Nanobody variants against a bacterial DinB-like domain-containing protein

The target, a DinB-like domain-containing protein or one domain of it: MPSKTRRGGQPMQERPQNHEVPDYEKPYVGAVPDGDLLAILEGQQADMLGLLDTLAEEQLEFRYAPGKWSIRQVIGHVADNERILAYRLLRFARGDATELPGYDENLLVAEGPFTSWTRAQAAADYSAVRQATLTLLRGLRPEDWQREGVANGLRHSVLLLACVIAGHEKHHLNILRERYLRE

The starting nanobody: EVQLVESGGRLVRTGGSLRLSCAASGFIFSIFYMGWFRQAPGKEREVVAAIFLIDGISWHADFVKGRFTISRDNAKNTVYLQMNSLKPEDTAVYYCAAIDSELWYKPGEYAYWGQGTQVTVSS

Predicted starting complex, target first:
């Protein structure tokens, strides 16, 4: 039998079974490649920061269509979502059964400071959020990954929340490349 | 504005197969998901399947899982619904729809709709 707990390298985390994933999160979980979630998150951080490094300050205001967020707002939204999901993850991992609310992404972006941020401020906020997530995940015991709670009216495991953090970011990286940057 | 045109609906026998097509035109750059809905007489419109246009990741309702498959052809801006092992219960008007947000699972959030194509499954 293959072992997922072997030694110096960390094993790949399993993925949630399809029936364990709320419908609205299935596209995010589906966007996560195979492999170790921490390595995936580190690689995606490098991808996002590399993308920011390629953009002029003026390009951060770009919106590819009326009513869509600017690039700066997309990146801010990714960091906001990670903060909220990591908060849920922390509580559930430590056995806190309190039901947690959803959030309104349009409100948070509209009321957020993103339009006043420089590139450096956006990169700093995003990086700080990612590092907090990584240290939280590194501290989990193997059994913590399967612990669950209720968020946004639906049951979420710690594993699912970690997958959604990665997949939600991947979803927005794909949008940035395909719609904003036309790569 | 986005325009959606469905085609391919017709009469088929139980156990048969059918492929529906939905061609998108106009300002299609603004939409994220396309999906198929169906409405039987006297019933509410229900989501059948949806697909994210960027990466092709899709979702299918439980009542069609294993029988229907949504797919896309980016070069033609067209989405398909392959319908296999058809049952009389699948008789409905099928609608193509598109959404410009992440709320693909909520029928009321879809901004653009086709006129519908009739699928009739006879015994």
């Amino acid at each position: 039998m293959p072992s997922k707990t072997r030694r110096g390298g960390q094993p790949m985390q399993e993925r949630p079974q399809n029936h364990e994933v709320p419908d609205y999160e299935k596209p995010y979980v589906g966007a996560v490649p195979d492999g170790d979630l921490l390595a995936i998150l580190e690689g995606q951080q490098a991808d996002m920061l590399g993308l920011l490094d390629t953009l002029a300050e003026e390009q951060l205001e770009f919106r590819y269509a009326p009513g869509k967020w600017s690039i700066r707002q997309v990146i801010g939204h990714v960091a906001d979502n990670e903060r909220i999901l990591a908060y849920r993850l922390l509580r559930f991992a430590r056995g806190d059964a309190t039901e947690l609310p959803g959030y309104d992404e349009n409100l948070l972006v509209a009321e957020g400071p993103f339009t006043s941020w420089t590139r450096a401020q956006a990169a700093a906020d995003y990086s700080a959020v990612r590092q907090a997530t990584l240290t939280l995940l590194r501290g989990l015991r193997p059994e913590d990954w399967q612990r669950e709670g209720v968020a946004n009216g639906l049951r979420h495991s710690v594993l699912l929340l970690a997958c959604v953090i990665a997949g939600h970011e991947k979803h927005h990286l794909n949008i940035l490349r395909e719609r904003y940057l036309r790569e | 504005e986005v325009q959606l045109v469905e085609s391919g609906g017709r009469l088929v026998r139980t156990g048969g197969s059918l492929r529906l097509s939905c061609a998108a035109s106009g300002f299609i750059f603004s939409i994220f998901y396309m999906g198929w809905f169906r409405q039987a007489p006297g019933k509410e419109r229900e989501v059948v399947a949806a697909i994210f246009l960027i990466d092709g990741i899709s979702w299918h309702a439980d009542f069609v899982k294993g029988r229907f498959t949504i797919s896309r052809d980016n070069a033609k801006n067209t989405v398909y619904l392959q319908m296999n092992s058809l049952k009389p219960e699948d008789t409905a008007v099928y609608y193509c729809a598109a959404i410009d947000s992440e709320l693909w699972y909520k029928p009321g959030e879809y901004a653009y709709w086709g006129q519908g194509t009739q699928v009739t499954v006879s015994s």

The site is mostly helical, spanning target residues Asp23 to Ala31 and His171 to Arg179, with loop residues such as Tyr64 and Lys68 alongside. All three binding loops of the nanobody, CDR1, CDR2 and CDR3, reach it. Every structure and binding outcome here is a computer prediction, and none is measured.

Each trial edits the template, the best nanobody so far. Numbering is sequential along each chain and follows no antibody scheme.

Q: What follows from leucine in place of Ile31, serine in place of Tyr33 and valine in place of Leu53?

A: The set is predicted to impair binding, and no reliable pose emerges. In the template's CDR1, Ile31 makes a backbone hydrogen bond to target Arg179 and Tyr33 rests on target Pro27. Serine cannot supply that ring, though any of the edits could be responsible.

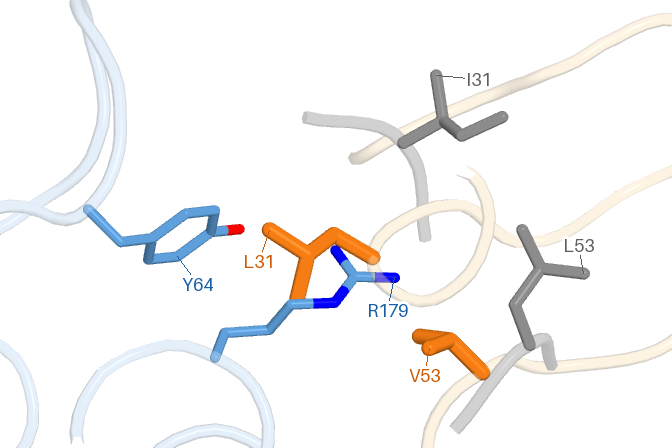
Leu31 and Val53 laid onto the template's pose near target Tyr64 and Arg179, with old side chains gray, new ones orange and target residues blue. In every panel, a dashed line is a polar contact in that particular model; the discussion ignores those that don't recur across predictions.

Q: What about glutamine in place of Phe29, asparagine in place of Trp59 and tyrosine in place of Glu102?

A: This variant comes out behind in the prediction, its placement uncertain. It gives up aromatic rings in CDR1 and CDR2, plus a CDR3 carboxylate that hydrogen-bonds to target Tyr28, His171 and His172. These losses cannot be separated.

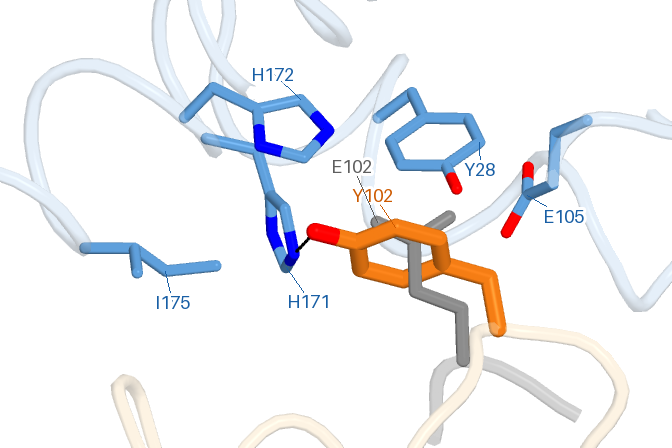
Tyrosine in place of Glu102, near target Tyr28, His171 and His172.

Q: How does glutamine in place of Asp100 fare?

A: It is predicted to be damaging. This CDR3 residue bonds to target Lys68 through its backbone, which glutamine shares. Aspartate's charge may suit the nearby lysine or help shape the loop, but there is no dependable pose to check.

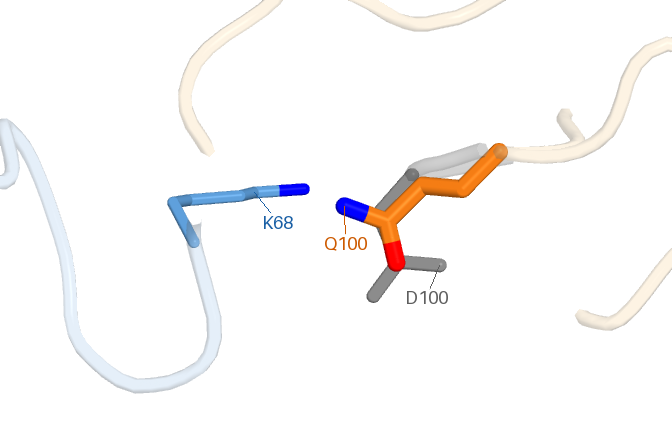
Glutamine in place of Asp100, beside target Lys68.

Q: What happens with leucine in place of Phe27, tryptophan in place of Phe52 and glutamine in place of Ile57?

A: The prediction puts this trial behind, without a settled pose. In the template's CDR2, Phe52 lies against target His171 and Ile175, and Ile57 covers target Gly30 and Ala31. Extra bulk or polarity may fit poorly there, and Phe27's contact with target Ala65 may also suffer.

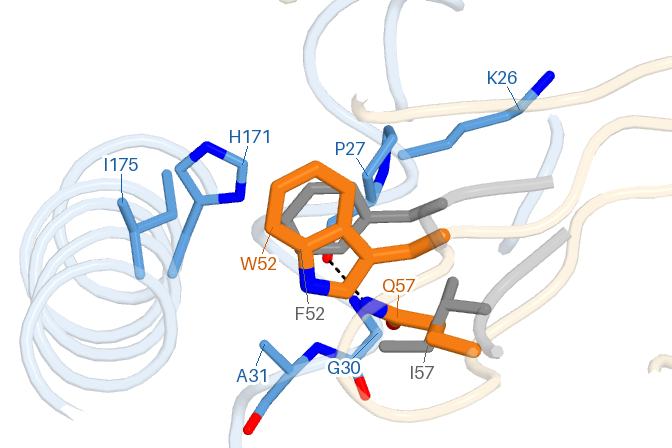
Gln57 and Trp52 near target Gly30, Ala31, His171 and Ile175.

Q: What follows from glutamate in place of Phe29, valine in place of Ile54 and lysine in place of Leu103?

A: The set is predicted to improve binding greatly and becomes the template. In CDR2, Val54 keeps isoleucine's contacts with target Asn174, Glu178 and Arg179 and adds Ile175, perhaps because a shorter branch sits closer to the helix. Glu29 retains the backbone bond to target Arg179 but loses the ring's packing, and neither residue at 103 holds a steady contact. Binder Glu102 loses its bonds to target Tyr28 and His172 but escapes the like charge of target Glu105. No single edit can take the credit.

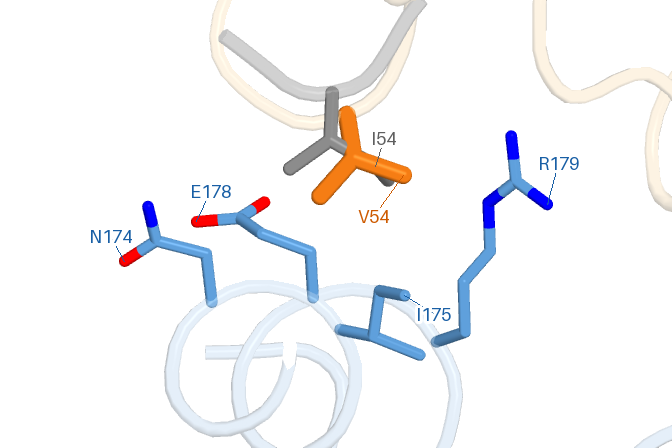
Valine in place of Ile54, among target Asn174, Ile175, Glu178 and Arg179.

Q: What about tyrosine in place of Glu29, serine in place of Asp55 and arginine in place of Trp59?

A: Together they are predicted to be very damaging, and the binder cannot be placed reliably. The template's Trp59 leans on target Lys26, so arginine might bring positive charges together, although the other edits may contribute.

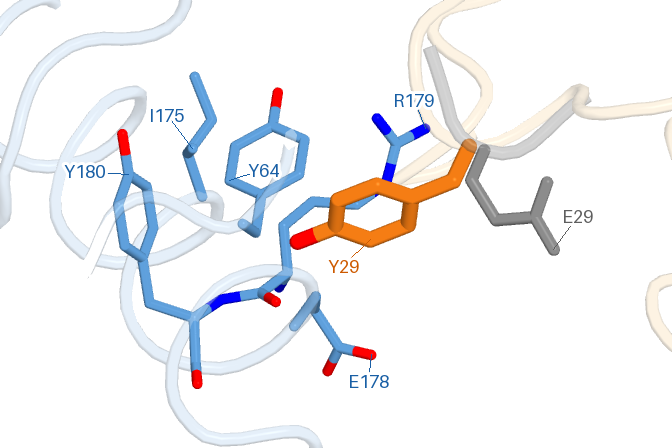
Tyrosine in place of Glu29, laid onto the template's pose near target Tyr64 and Arg179.

Q: How does phenylalanine in place of Trp104 fare?

A: It comes out far behind in the prediction. In CDR3, Trp104 spans target Asp23 and Pro27. A smaller ring probably covers this patch less well, though no trustworthy pose shows it.

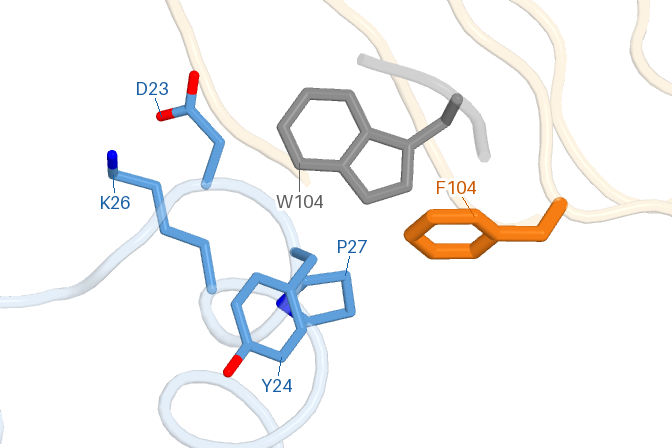
Phenylalanine in place of Trp104, laid onto the template's pose near target Asp23 and Pro27.

Q: What does phenylalanine in place of Glu29 do?

A: Restoring this CDR1 ring is predicted to be advantageous, and the edit is kept. Both residues show just the backbone bond to target Arg179, so the contacts do not explain the gain. The result suggests that the earlier advance comes from Val54, Lys103 or both.

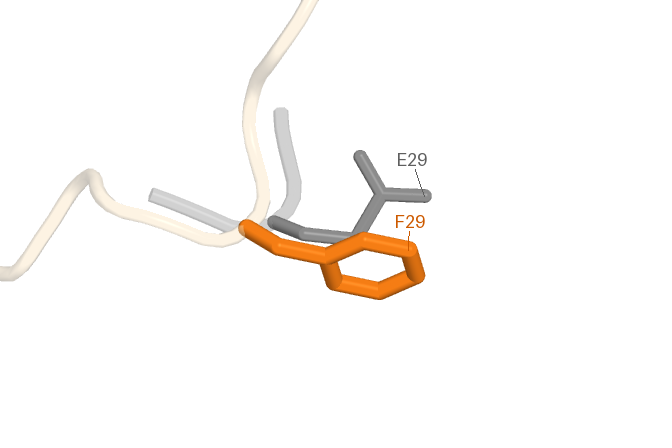
Phenylalanine in place of Glu29, with no target residue close enough to draw.

Q: What happens with glutamate in place of Phe32, tryptophan in place of Val54 and asparagine in place of Trp104?

A: They are predicted to impair binding severely, leaving no credible pose. The binder loses the rings that meet target Lys68 and Ile175 on one side and Asp23 and Pro27 on the other. Tryptophan may also crowd the helix where valine fits.

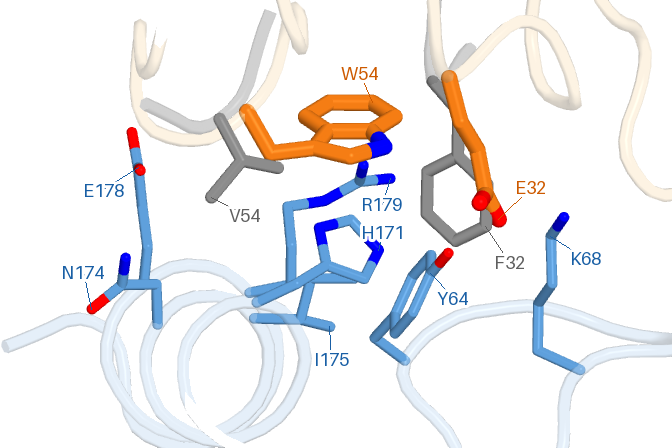
Trp54 and Glu32 near target Lys68, Ile175 and Arg179.

Q: What about histidine in place of Phe27?

A: It is predicted to be tolerated, coming out about level, and the template stays. Phe27 touches target Ala65 and Pro66, whereas histidine makes no lasting contact, and binder Asp55 now meets target Asn174. The ring's contact at this end of CDR1 seems dispensable.

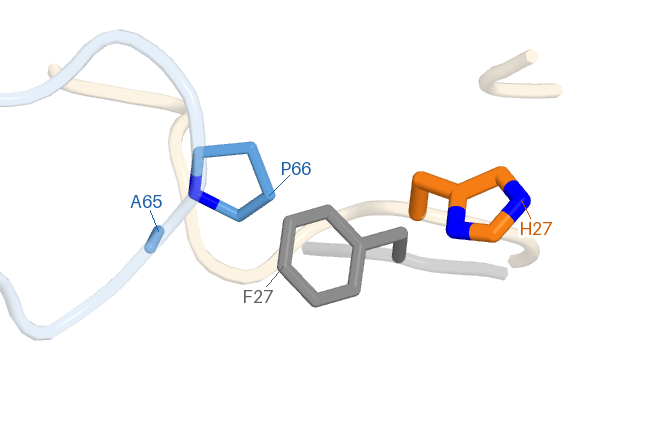
Histidine in place of Phe27, near target Ala65 and Pro66.

Q: What follows from glutamine in place of Ser30, tyrosine in place of Phe52 and glutamine in place of Glu102?

A: The variant falls far behind in the prediction, with its pose unresolved. The template's Phe52 and Glu102 both touch target His171, so an added hydroxyl and a lost charge could disturb the same spot. Ser30's backbone bond to target Lys68 may be affected too.

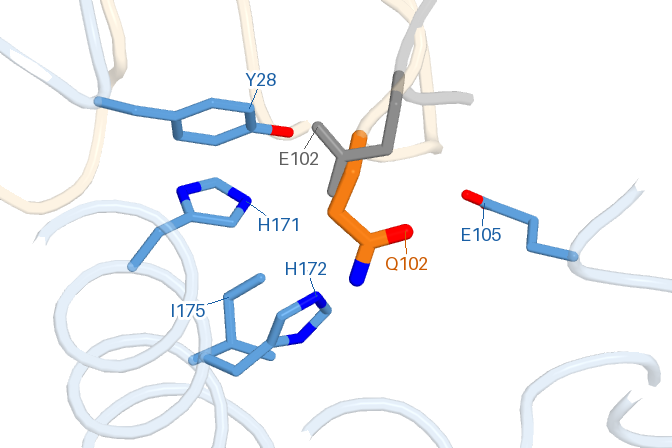
Glutamine in place of Glu102, near target Tyr28, His171 and His172.

Q: How do lysine in place of Phe27 and prolines in place of Leu53 and Ile57 fare?

A: They are predicted to be highly damaging, and no firm pose results. The template's Leu53 only grazes target Arg179, while Ile57 sits on target Ala31. Proline restricts the backbone and removes its amide hydrogen, so CDR2 may be distorted.

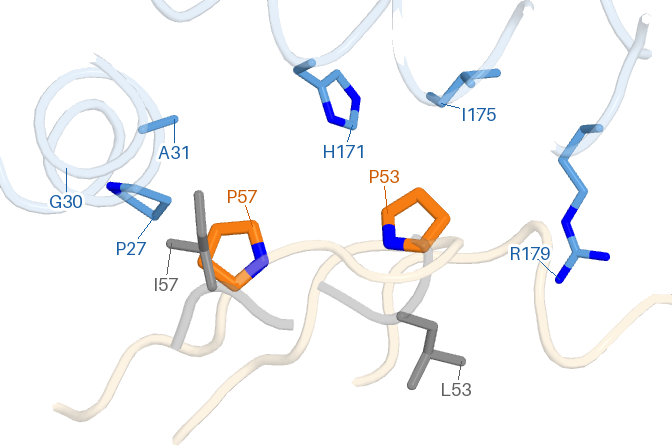
Pro57 and Pro53 near target Gly30, Ala31 and Arg179.

Q: What does alanine in place of Tyr33 do?

A: This edit alone is predicted to impair binding greatly. Alanine loses tyrosine's contact with target Pro27. Binder Phe52 trades target Ile175 for that proline, and binder Phe32 gains packing against target His171 as Glu102 loses it. Aromatic rings stack well on proline, and this one may also hold its neighbours in position.

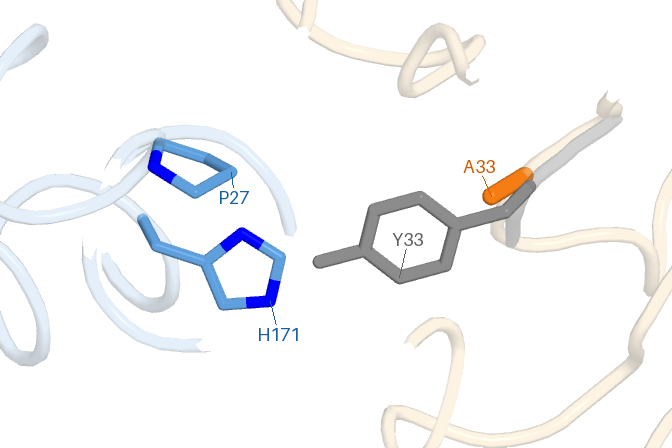
Alanine in place of Tyr33, near target Pro27 and His171.

Q: What about valine in place of Phe29, glycine in place of Ser30 and serine in place of Tyr33?

A: The prediction leaves this set far behind and its placement in doubt. Losing the ring over target Pro27 could be enough, as the alanine trial suggests. Glycine may also loosen the CDR1 backbone that bonds to target Lys68 and Arg179.

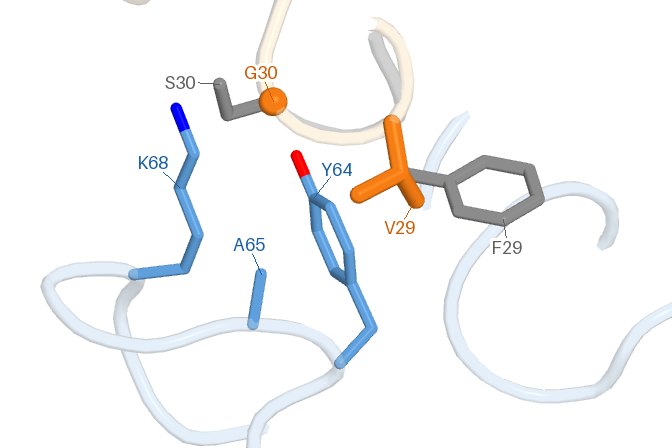
Binder Val29 and Gly30 near target Tyr64, Ala65 and Lys68.

Q: How does leucine in place of Phe32 fare?

A: It comes out ahead in the prediction and joins the template. Phe32 presses against target Lys68 and Ile175, while leucine only brushes target Tyr64, Lys68 and Arg179. Binder Trp59 also loses contact with target Asp23. The contacts offer no clear explanation, though a smaller nonpolar side chain may let CDR1 settle more easily.

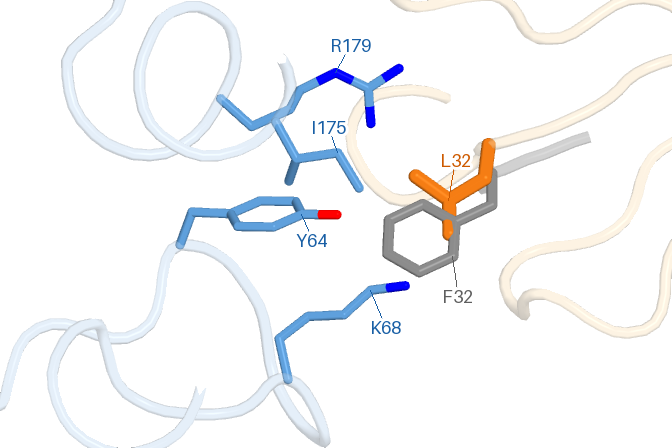
Leucine in place of Phe32, near target Tyr64, Lys68, Ile175 and Arg179.

Q: What happens with valine in place of Ile31, glutamine in place of Leu32 and valine in place of Ile57?

A: The combination is predicted to be very damaging. Val31 keeps the backbone bond to target Arg179, Gln32 makes only glancing contact, and Val57 meets target Pro27 and Gly30 instead of Gly30 and Ala31. Binder Asp55 even gains a hydrogen bond to target Asn174. These modest shifts hardly explain the drop, but the loss of nonpolar bulk may matter.

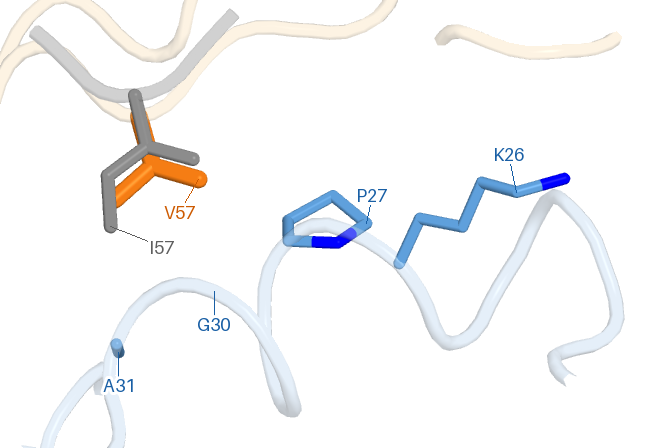
Valine in place of Ile57, near target Pro27, Gly30 and Ala31.

Q: What does phenylalanine in place of Trp104 do on the current template?

A: Again it is predicted to impair binding. The smaller ring keeps target Pro27 but exchanges Asp23 for Tyr24. Binder Trp59 picks up packing and a hydrogen bond with target Asp23, apparently without making up for the missing indole.

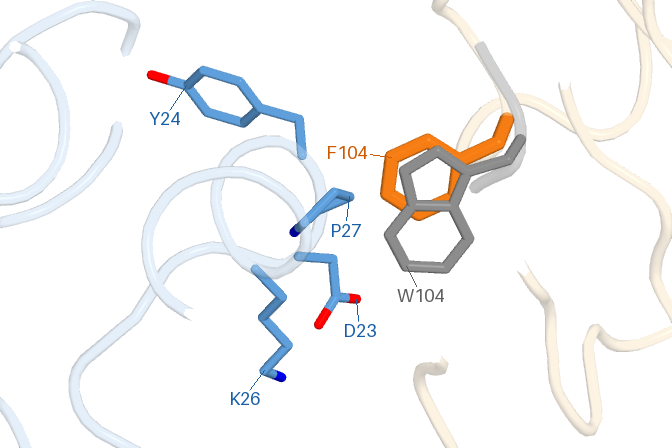
Phenylalanine in place of Trp104, near target Asp23, Tyr24 and Pro27.

Q: What about tyrosine in place of Phe52?

A: It comes out far behind in the prediction. The ring still lies against target His171 and Ile175 and adds a hydrogen bond to His171, so lost contacts are not the explanation. Burying a hydroxyl may cost more in shed water than the new bond repays.

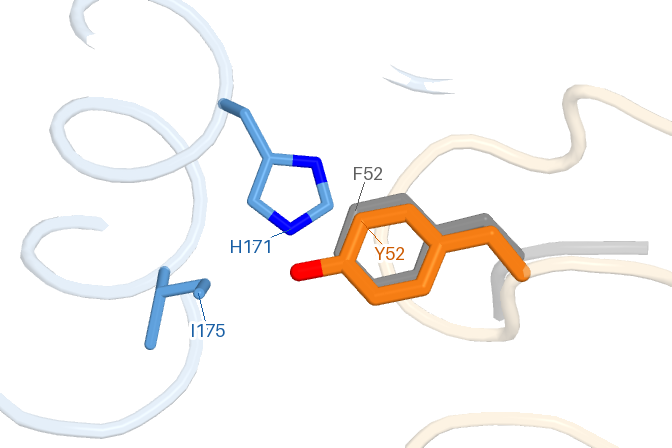
Tyrosine in place of Phe52, beside target His171 and Ile175.

The best design overall carries leucine in place of Phe32, valine in place of Ile54 and lysine in place of Leu103. It is predicted to bind far better than the start, and its interface is modelled with confidence.

Its sequence: EVQLVESGGRLVRTGGSLRLSCAASGFIFSILYMGWFRQAPGKEREVVAAIFLVDGISWHADFVKGRFTISRDNAKNTVYLQMNSLKPEDTAVYYCAAIDSEKWYKPGEYAYWGQGTQVTVSS

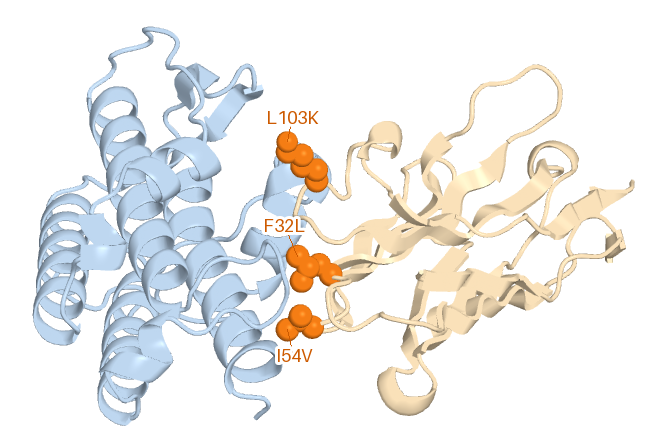
The final complex, with the target pale blue, the binder pale orange and side chains that differ from the start as orange spheres.

Against the target helix around Pro27, the predictions favor broad aromatic cover from binder Tyr33, Trp59 and Trp104, flanked by Tyr105 on target Tyr24 and Ile57 on target Gly30 and Ala31. Single edits support Tyr33 and Trp104 most directly. Along target His171 to Arg179, they favor a ring without a hydroxyl at binder position 52, with Glu102 bonding to the histidine. Compact Val54 fits here too, although its benefit is never separated from that of Lys103.

Target Lys68 and Arg179 are held through backbone bonds from binder positions 29, 30, 31 and 100, so loop shape probably matters. The predictions prefer aspartate to glutamine at 100, leucine to phenylalanine at 32, and phenylalanine to glutamate at 29, where the final model lays the ring against target Tyr64, Arg179 and Arg182. Binder position 27 can accept histidine. They disfavor shrinking the rings at 33 and 104, adding a hydroxyl at 52 and, on the weaker evidence of combined edits, placing prolines in CDR2, a bulky residue at 54 or a polar one at 32.